Swapping residues in a minibinder for a DUF503 protein

The target was a DUF503 domain-containing protein from Planctomycetota.

Target sequence: MVLAILQFELLIPGAESLKDKRRVVNSLKDRLHREHQVSVAEVGLLDTPHAARMALALVTNDGRRAGQTLDRITTRLRALNEAELGDCSREILHDPKGEDSAPGPDGPDRSLDSEMLRRALDESEDAA

Starting binder sequence: SDKEAAKRLFRMAWPKFMGPDGQGEKQRMLDQLENSDENPFTLLAELAVPLLAEAEEVRKRKAQ

The predicted pose of the binder on its target:
């Protein structure tokens, strides 16, 4: 399972009041929820009429689909007419037991072997 | 189980946004994931947004 998070800022230059902003933000939230089945809310800049900090999250069993959904959302956000997309950041978190991971004999001792291999590869690349 | 997977993902998400802060609220949300009859992944997505709102409040207090 995968938890995908997108945090972004909206600039709403036509909003002269919090009521104007709320109309734009609520319309966007409803559309995102309907089209992509995401949890979404305004999380910051609550008292600022011309800007909003937004967050959304979704859970899926497919990390590729998670990235594609966030890409589609970002494209939608860049195409808004009543708002402009500002700063945007994403996080995609994978359940270590929900993929190909098994908690069996590969416990903590596996991490030592993996670290040793990575160090050997890093040294080879640096020597080049 | 699905509840354990949702809790693992929530535990991974919390420190990224909250660091060591908000441990009381973290535990309340973990208790919701454990005790709710709602789909655990639906609930996880719903709780991730209040987590991010808590993180914004912490950022605001530290900026003052």
């Amino acid at each position: 399972m995968v938890l995908a998070i997108l945090q972004f800022e909206l600039l709403i230059p036509g909003a002269e009041s919090l009521k104007d902003k709320r109309r734009v933000v609520n319309s966007l939230k409803d559309r995102l929820h309907r089209e992509h089945q995401v949890s979404v809310a305004e999380v910051g800049l609550l008292d600022t009429p011309h800007a909003a900090r937004m967050a959304l999250a979704l859970v899926t069993n497919d990390g590729r689909r998670a990235g594609q959904t966030l890409d589609r959302i970002t494209t939608r956000l860049r195409a808004l007419n009543e708002a402009e997309l500002g700063d945007c950041s994403r996080e995609i978190l994978h359940d270590p037991k929900g993929e190909d991971s098994a908690p069996g004999p590969d416990g903590p001792d596996r991490s030592l072997d993996s670290e040793m291999l990575r160090r050997a590869l890093d040294e080879s690349e640096d020597a080049a | 189980s699905d509840k354990e997977a949702a809790k693992r993902l929530f535990r991974m998400a919390w420190p990224k946004f909250m660091g060591p802060d908000g441990q009381g609220e973290k535990q309340r949300m973990l208790d919701q994931l454990e005790n709710s009859d709602e789909n655990p992944f639906t609930l996880l997505a719903e709780l991730a947004v209040p987590l991010l709102a808590e993180a914004e409040e912490v950022r605001k207090r530290k900026a003052q």

Every structure and binding outcome here was predicted by computation, and none was measured in an assay.

The first round swapped E38→D/F41→K in the binder, and the variant was predicted to bind the target better. Binder position 38, in a loop, made no lasting contact with either side chain. In helix 3, K41 lay against target M1 and V59 as the phenylalanine had, while in helix 1, D2 and A5 gained contact with target M1, and L9 with target V2. Binder L52 lost target Q7. This variant became the working design.

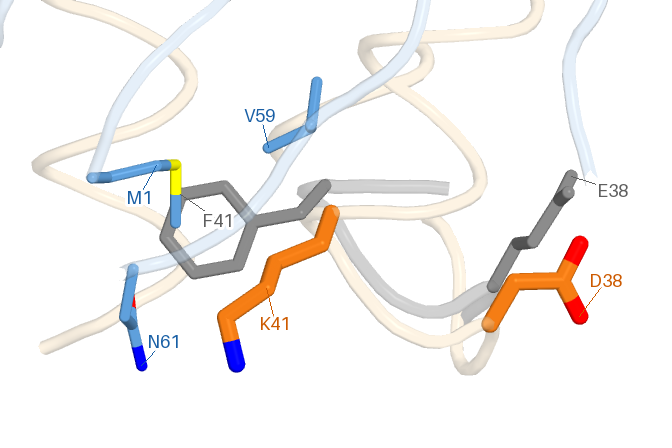
F41→K and E38→D are shown with target M1, V59 and N61, with old side chains gray, new ones orange and target residues blue. The close-ups each come from a single predicted structure, whose polar contacts are dashed; the text follows the consensus of the predictions, so the two can differ.

For A5→S/L9→I/E46→K, predicted affinity held steady. Binder S5 added a hydrogen bond to target D95, but I9 lacked the leucine's contacts with target V2 and L93, so gains and losses may have cancelled. Binder position 46 kept its backbone hydrogen bond to target S39 despite the reversed charge. The swaps were not kept.

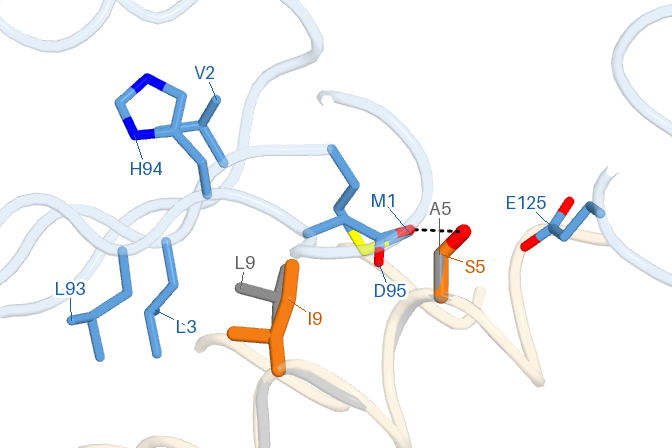
L9→I and A5→S are shown with target M1, V2, L3, L93, H94 and D95.

With K41→F, the modelled complex was likely looser than with the working design. Phenylalanine still met target M1 and V59, but the helix 1 contacts gained in the first round disappeared. Because binder D38 remained, this reversal isolated the lysine's benefit. Its flexible chain may have let helix 1 settle closer to the target, and it stayed.

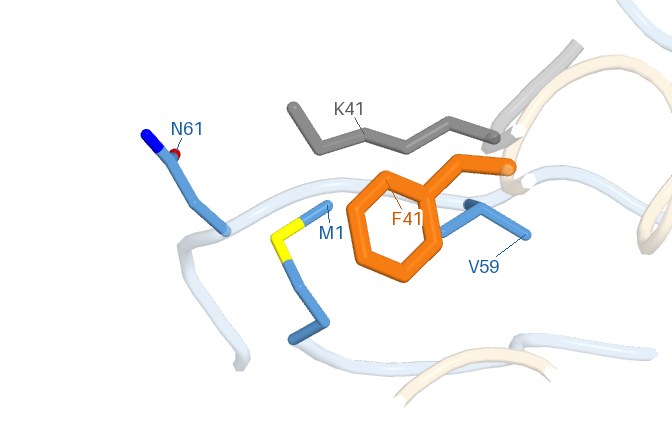
K41→F is shown with target M1, V59 and N61.

After L9→H/A45→L/A53→E, the binder was expected to show a large loss in affinity. No reliable bound structure emerged, leaving only the old contacts as clues. Binder L9 had nestled among target M1, V2, L3 and L93 to D95, while A45 had touched target L58, and A53 target V43. Polar groups on these largely nonpolar surfaces, or added bulk at position 45, could have been responsible.

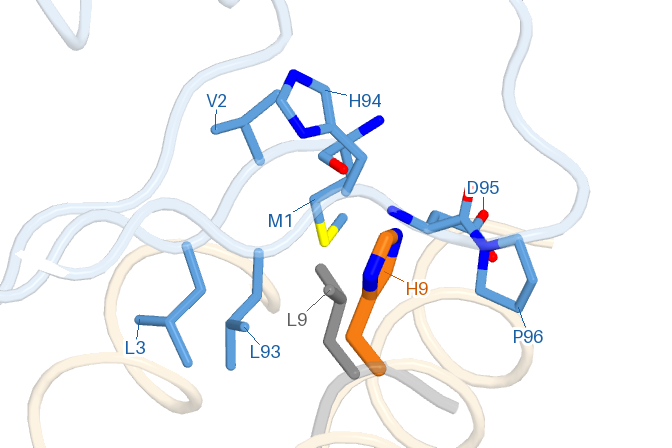
L9→H is overlaid on the earlier pose beside target M1 to L3 and L93 to P96.

The computed binding outlook for E46→Q was likely neutral. Glutamine kept the hydrogen bond to target S39, which came from the binder's backbone and so presumably did not need a negative side chain. The working design retained E46.

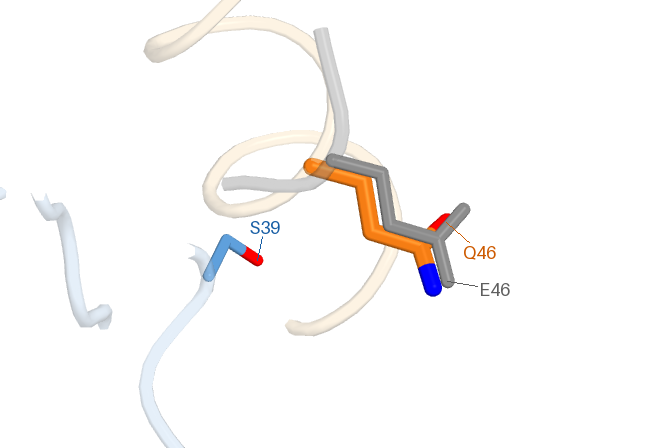
E46→Q is shown with target S39.

The K41→Q/L44→A/A53→I variant was predicted to bind far worse. All three helix 3 positions kept their target partners: M1 and V59 for Q41, V59 for A44, and V43 for I53. However, binder A48 lost target L3, and binder V49 lost target L56. Shrinking one side chain while enlarging another may have tilted the helix on the target's strands, though no single swap could be blamed.

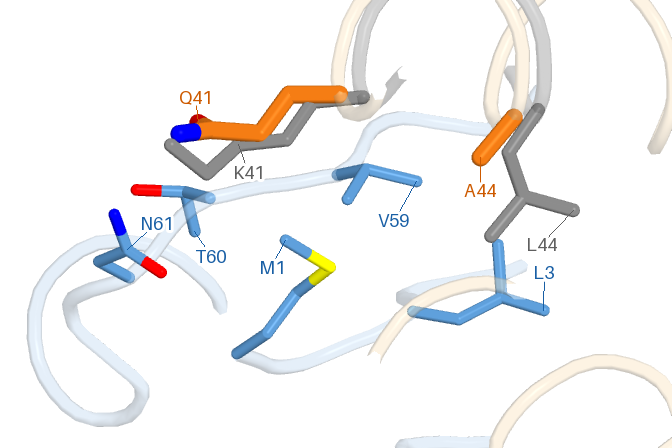
K41→Q and L44→A are shown with target M1, L3, V59 and N61.

For L44→M, computed affinity declined. Methionine rested on target V59 just as leucine had, so the contacts did not explain the drop. Leucine's branched shape may simply have fitted that spot better, and it was retained.

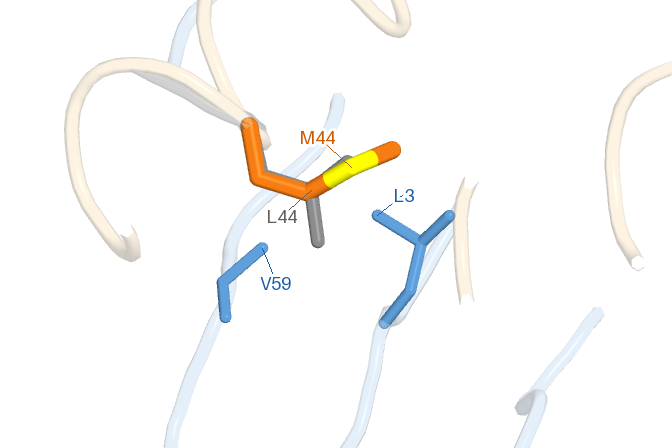
L44→M is shown with target L3 and V59.

The complex bearing L44→W/E56→L was expected to be much looser, and its structure could not be modelled with confidence. Tryptophan may have been too large for the space beside target V59. Further along helix 3, E56 had touched target V43 and G44 and formed a salt bridge with target R53, which leucine cannot make. Either swap could have been costly.

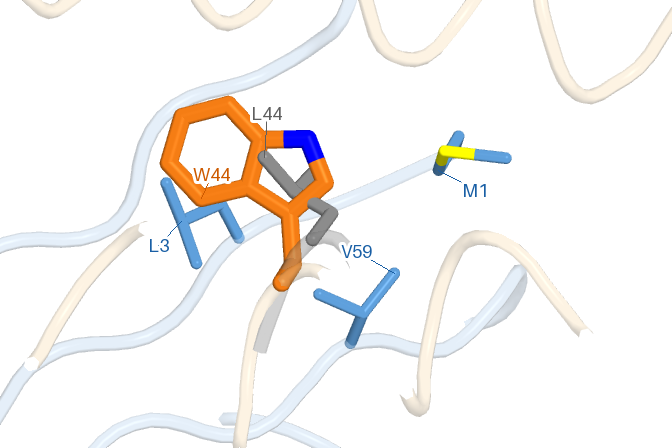
L44→W is overlaid on the earlier pose beside target M1, L3 and V59.

After P15→A, the binder showed a predicted gain in affinity. Neither residue stayed in contact with the target. Proline lacks the backbone amide hydrogen that helices use, so alanine may have helped by making helix 1 more regular. Elsewhere, binder K41 gained a hydrogen bond to target N61, and binder K16 left target L93. A15 joined the working design.

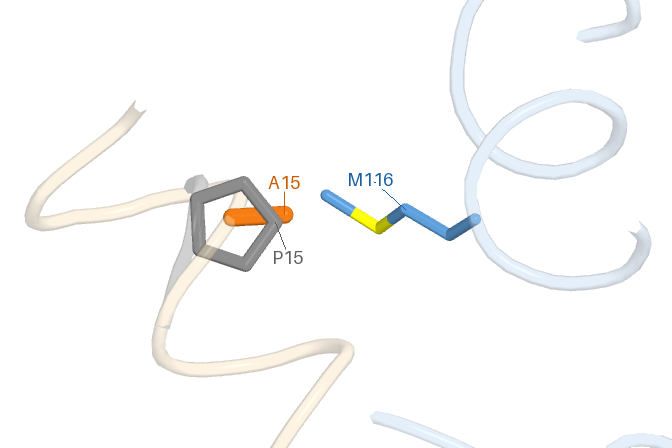
P15→A is shown with target M116.

The predicted outlook for R8→I/R59→M was strongly negative, with no dependable placement of the binder. In helix 1, R8 had formed a salt bridge with target D95 and leaned on target K97. In helix 3, R59 had sat near the like charge of target R53. Removing that repulsion might be expected to help, which made the lost salt bridge the likelier cause.

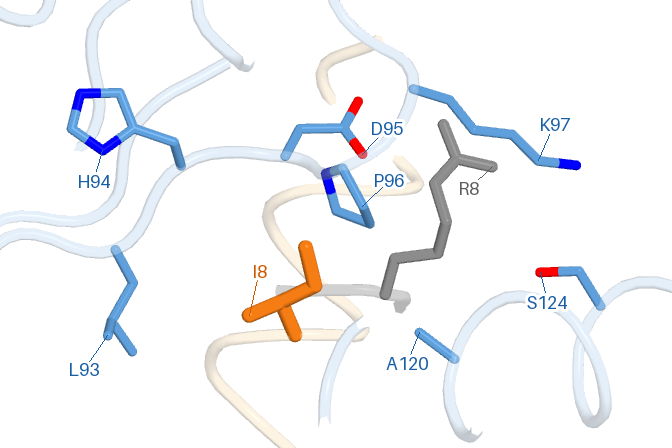
R8→I is overlaid on the earlier pose beside target L93 to K97.

The A15→K/G24→D/A48→V variant was expected to bind about as well as the working design. Binder positions 15 and 24 had no persistent target partner. Binder V48 reached target I5 and A57 as well as L3, but binder L44, A45 and L52 lost links to target L3, S39 and I5, respectively. The extra bulk seemingly won contacts at its neighbors' expense, and the swaps were set aside.

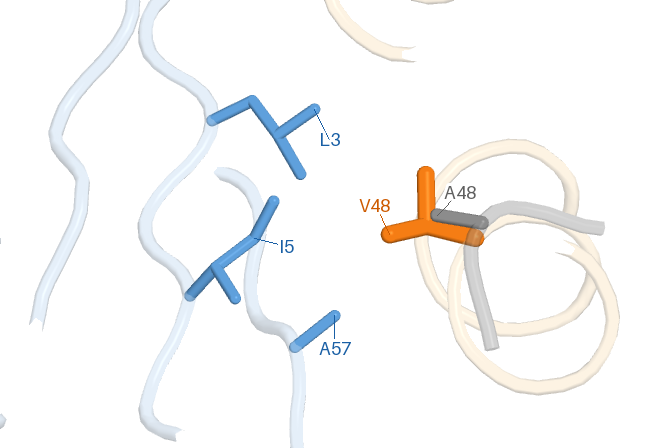
A48→V is shown with target L3, I5 and A57.

For R8→M/E46→L/A53→M, modelled affinity fell steeply, and no trustworthy complex emerged. Methionine could not replace the salt bridge from binder R8 to target D95, and a long side chain at position 53 may have crowded target V43. Binder position 46 had tolerated other swaps, making it a weaker suspect.

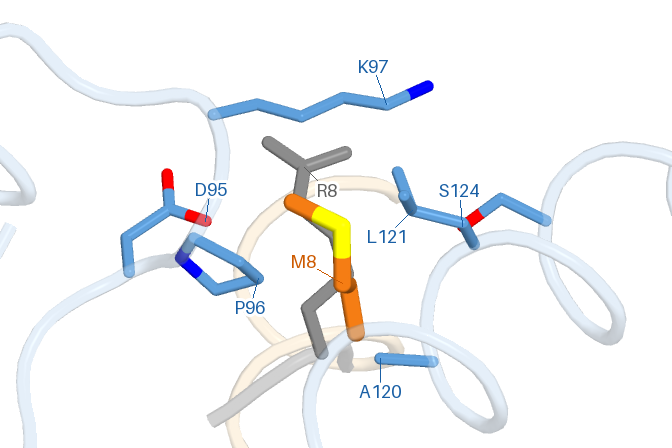
R8→M is overlaid on the earlier pose beside target D95, P96 and K97.

With R8→K/A13→Y/A53→V, the complex was predicted to be far looser. Binder K8 kept the positive charge yet only grazed target D95, suggesting that arginine's reach mattered. Binder Y13 pressed on target L3, I5 and L93, where alanine had made little contact, and V53 still met target V43. Meanwhile, binder L9 lost target L3, and the hydrogen bonds from K41 to target N61 and from A45 to target S39 vanished. The new packing apparently could not compensate.

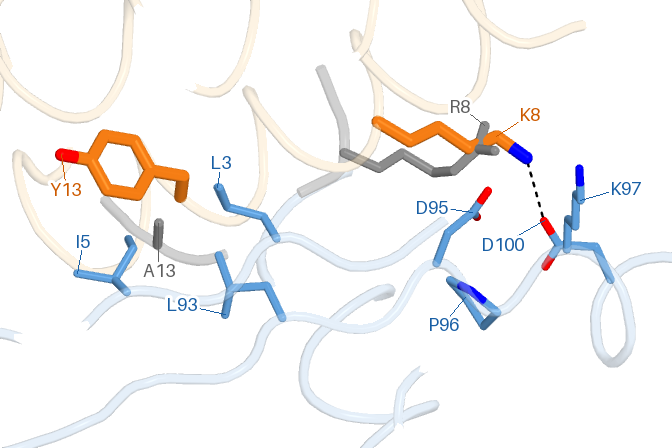
R8→K and A13→Y are shown with target L3, I5, L93 and D95.

After A6→S/L9→V/V49→S, a large loss in affinity was expected, and the binding geometry was uncertain. Binder A6 had merely brushed target M1, but L9 had been well surrounded, and V49 had covered target S39, V40, A41 and L56. Shortening one hydrophobic anchor and making the other polar plausibly weakened the hold of both helices.

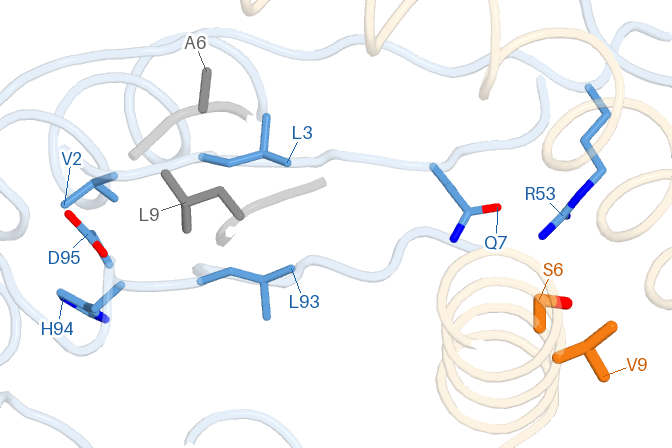
L9→V and A6→S are overlaid on the earlier pose beside target V2, L3 and L93 to D95.

The modelled binding outlook for M12→R was likely neutral. In helix 1, arginine kept methionine's contact with target P96 and added a hydrogen bond to the backbone of target H94 and a salt bridge with target E99. Binder L44 lost target L3. That loss, or the cost of drawing charged groups out of water, may have offset the new bonds. The working design was unchanged.

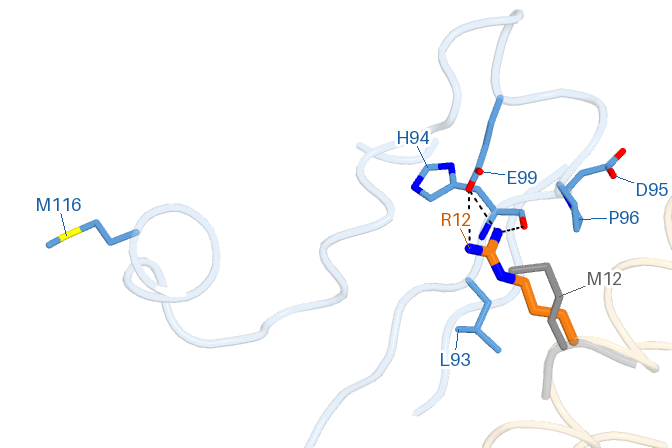
M12→R is shown with target H94, P96 and E99.

The M12→R/E25→L/L51→M variant was predicted to bind better. Binder R12 made the same bonds as in the previous round, L44 again lost target L3, and A6 now rested on target M1. Binder positions 25, in helix 2, and 51, in helix 3, had no regular target contact before or after. Since M12→R alone had been neutral, one or both of the other swaps presumably contributed, perhaps through the binder's own fold. All three entered the working design.

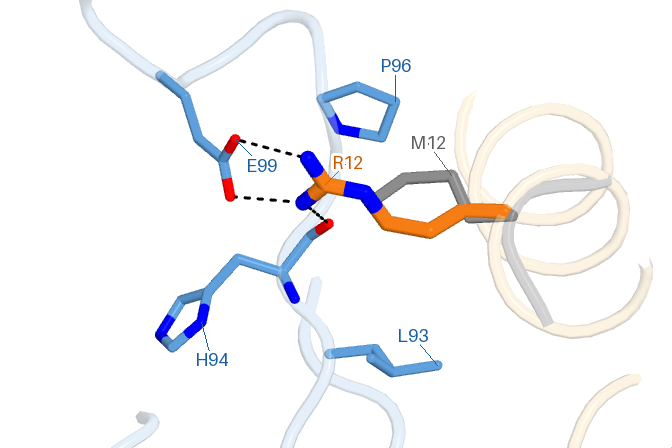
M12→R is shown with target L93, H94, P96 and E99.

For L9→W, predicted affinity dropped sharply. Tryptophan made a hydrogen bond to the backbone of target M1 and reached target D95 and P96, but gave up target V2 and L3. The binder shifted, with D2 and A6 leaving target M1 and R8 no longer lying against target K97. The ring was probably too large for leucine's niche, and the swap was dropped.

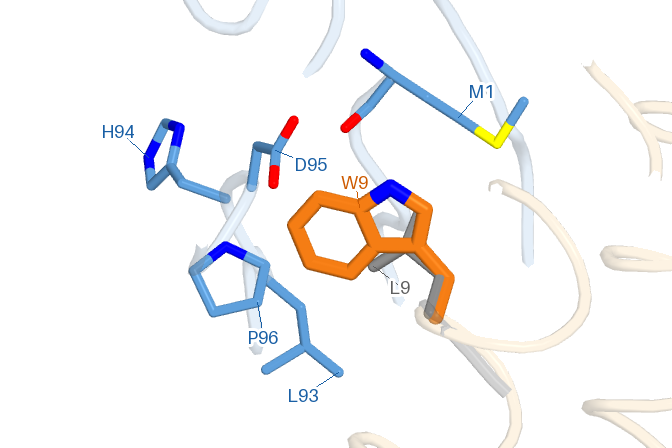
L9→W is shown with target M1 and L93 to P96.

The best design carried M12→R/P15→A/E25→L/E38→D/F41→K/L51→M and was predicted to bind far better than the starting binder.

Final binder sequence: SDKEAAKRLFRRAWAKFMGPDGQGLKQRMLDQLENSDDNPKTLLAELAVPMLAEAEEVRKRKAQ

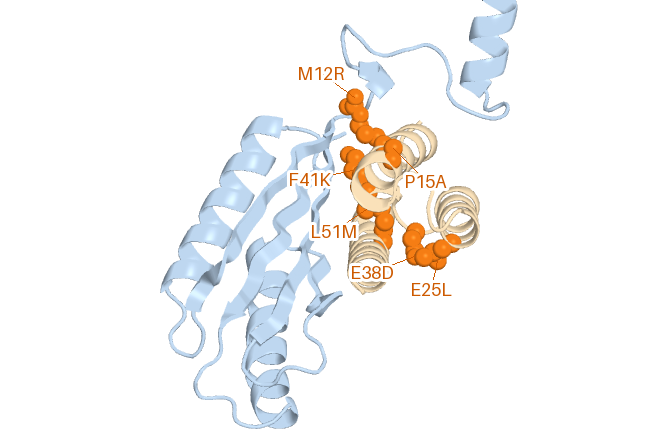
The whole final complex is shown with the target pale blue, the binder pale orange and side chains that differ from the start as orange spheres.

The predictions favored a binder that held this target with helices 1 and 3. On helix 1, they favored a medium-sized aliphatic residue, leucine or perhaps isoleucine, at position 9 against target M1, L3 and H94. Arginine at position 8 paired with target D95, and every variant lacking it fared far worse, though each carried other swaps. Binder F17 covered target I5, while K16 and R12 paired with target E91 and E99. Alanine was preferred to proline at position 15.

On helix 3, the predictions favored lysine over phenylalanine at position 41 and leucine at 44, both beside target V59. The best design also kept nonpolar V49 and L52 on the target's strands, small alanines at 45, 48 and 53, and E56 opposite target R53. Position 46, bonding through its backbone, tolerated changes of charge. The clearest things to avoid were tryptophan at 9 and methionine at 44. Enlarging A53 also looked risky, though it was never tried alone. Extra contacts were no guarantee of better predicted binding, especially when they displaced existing ones.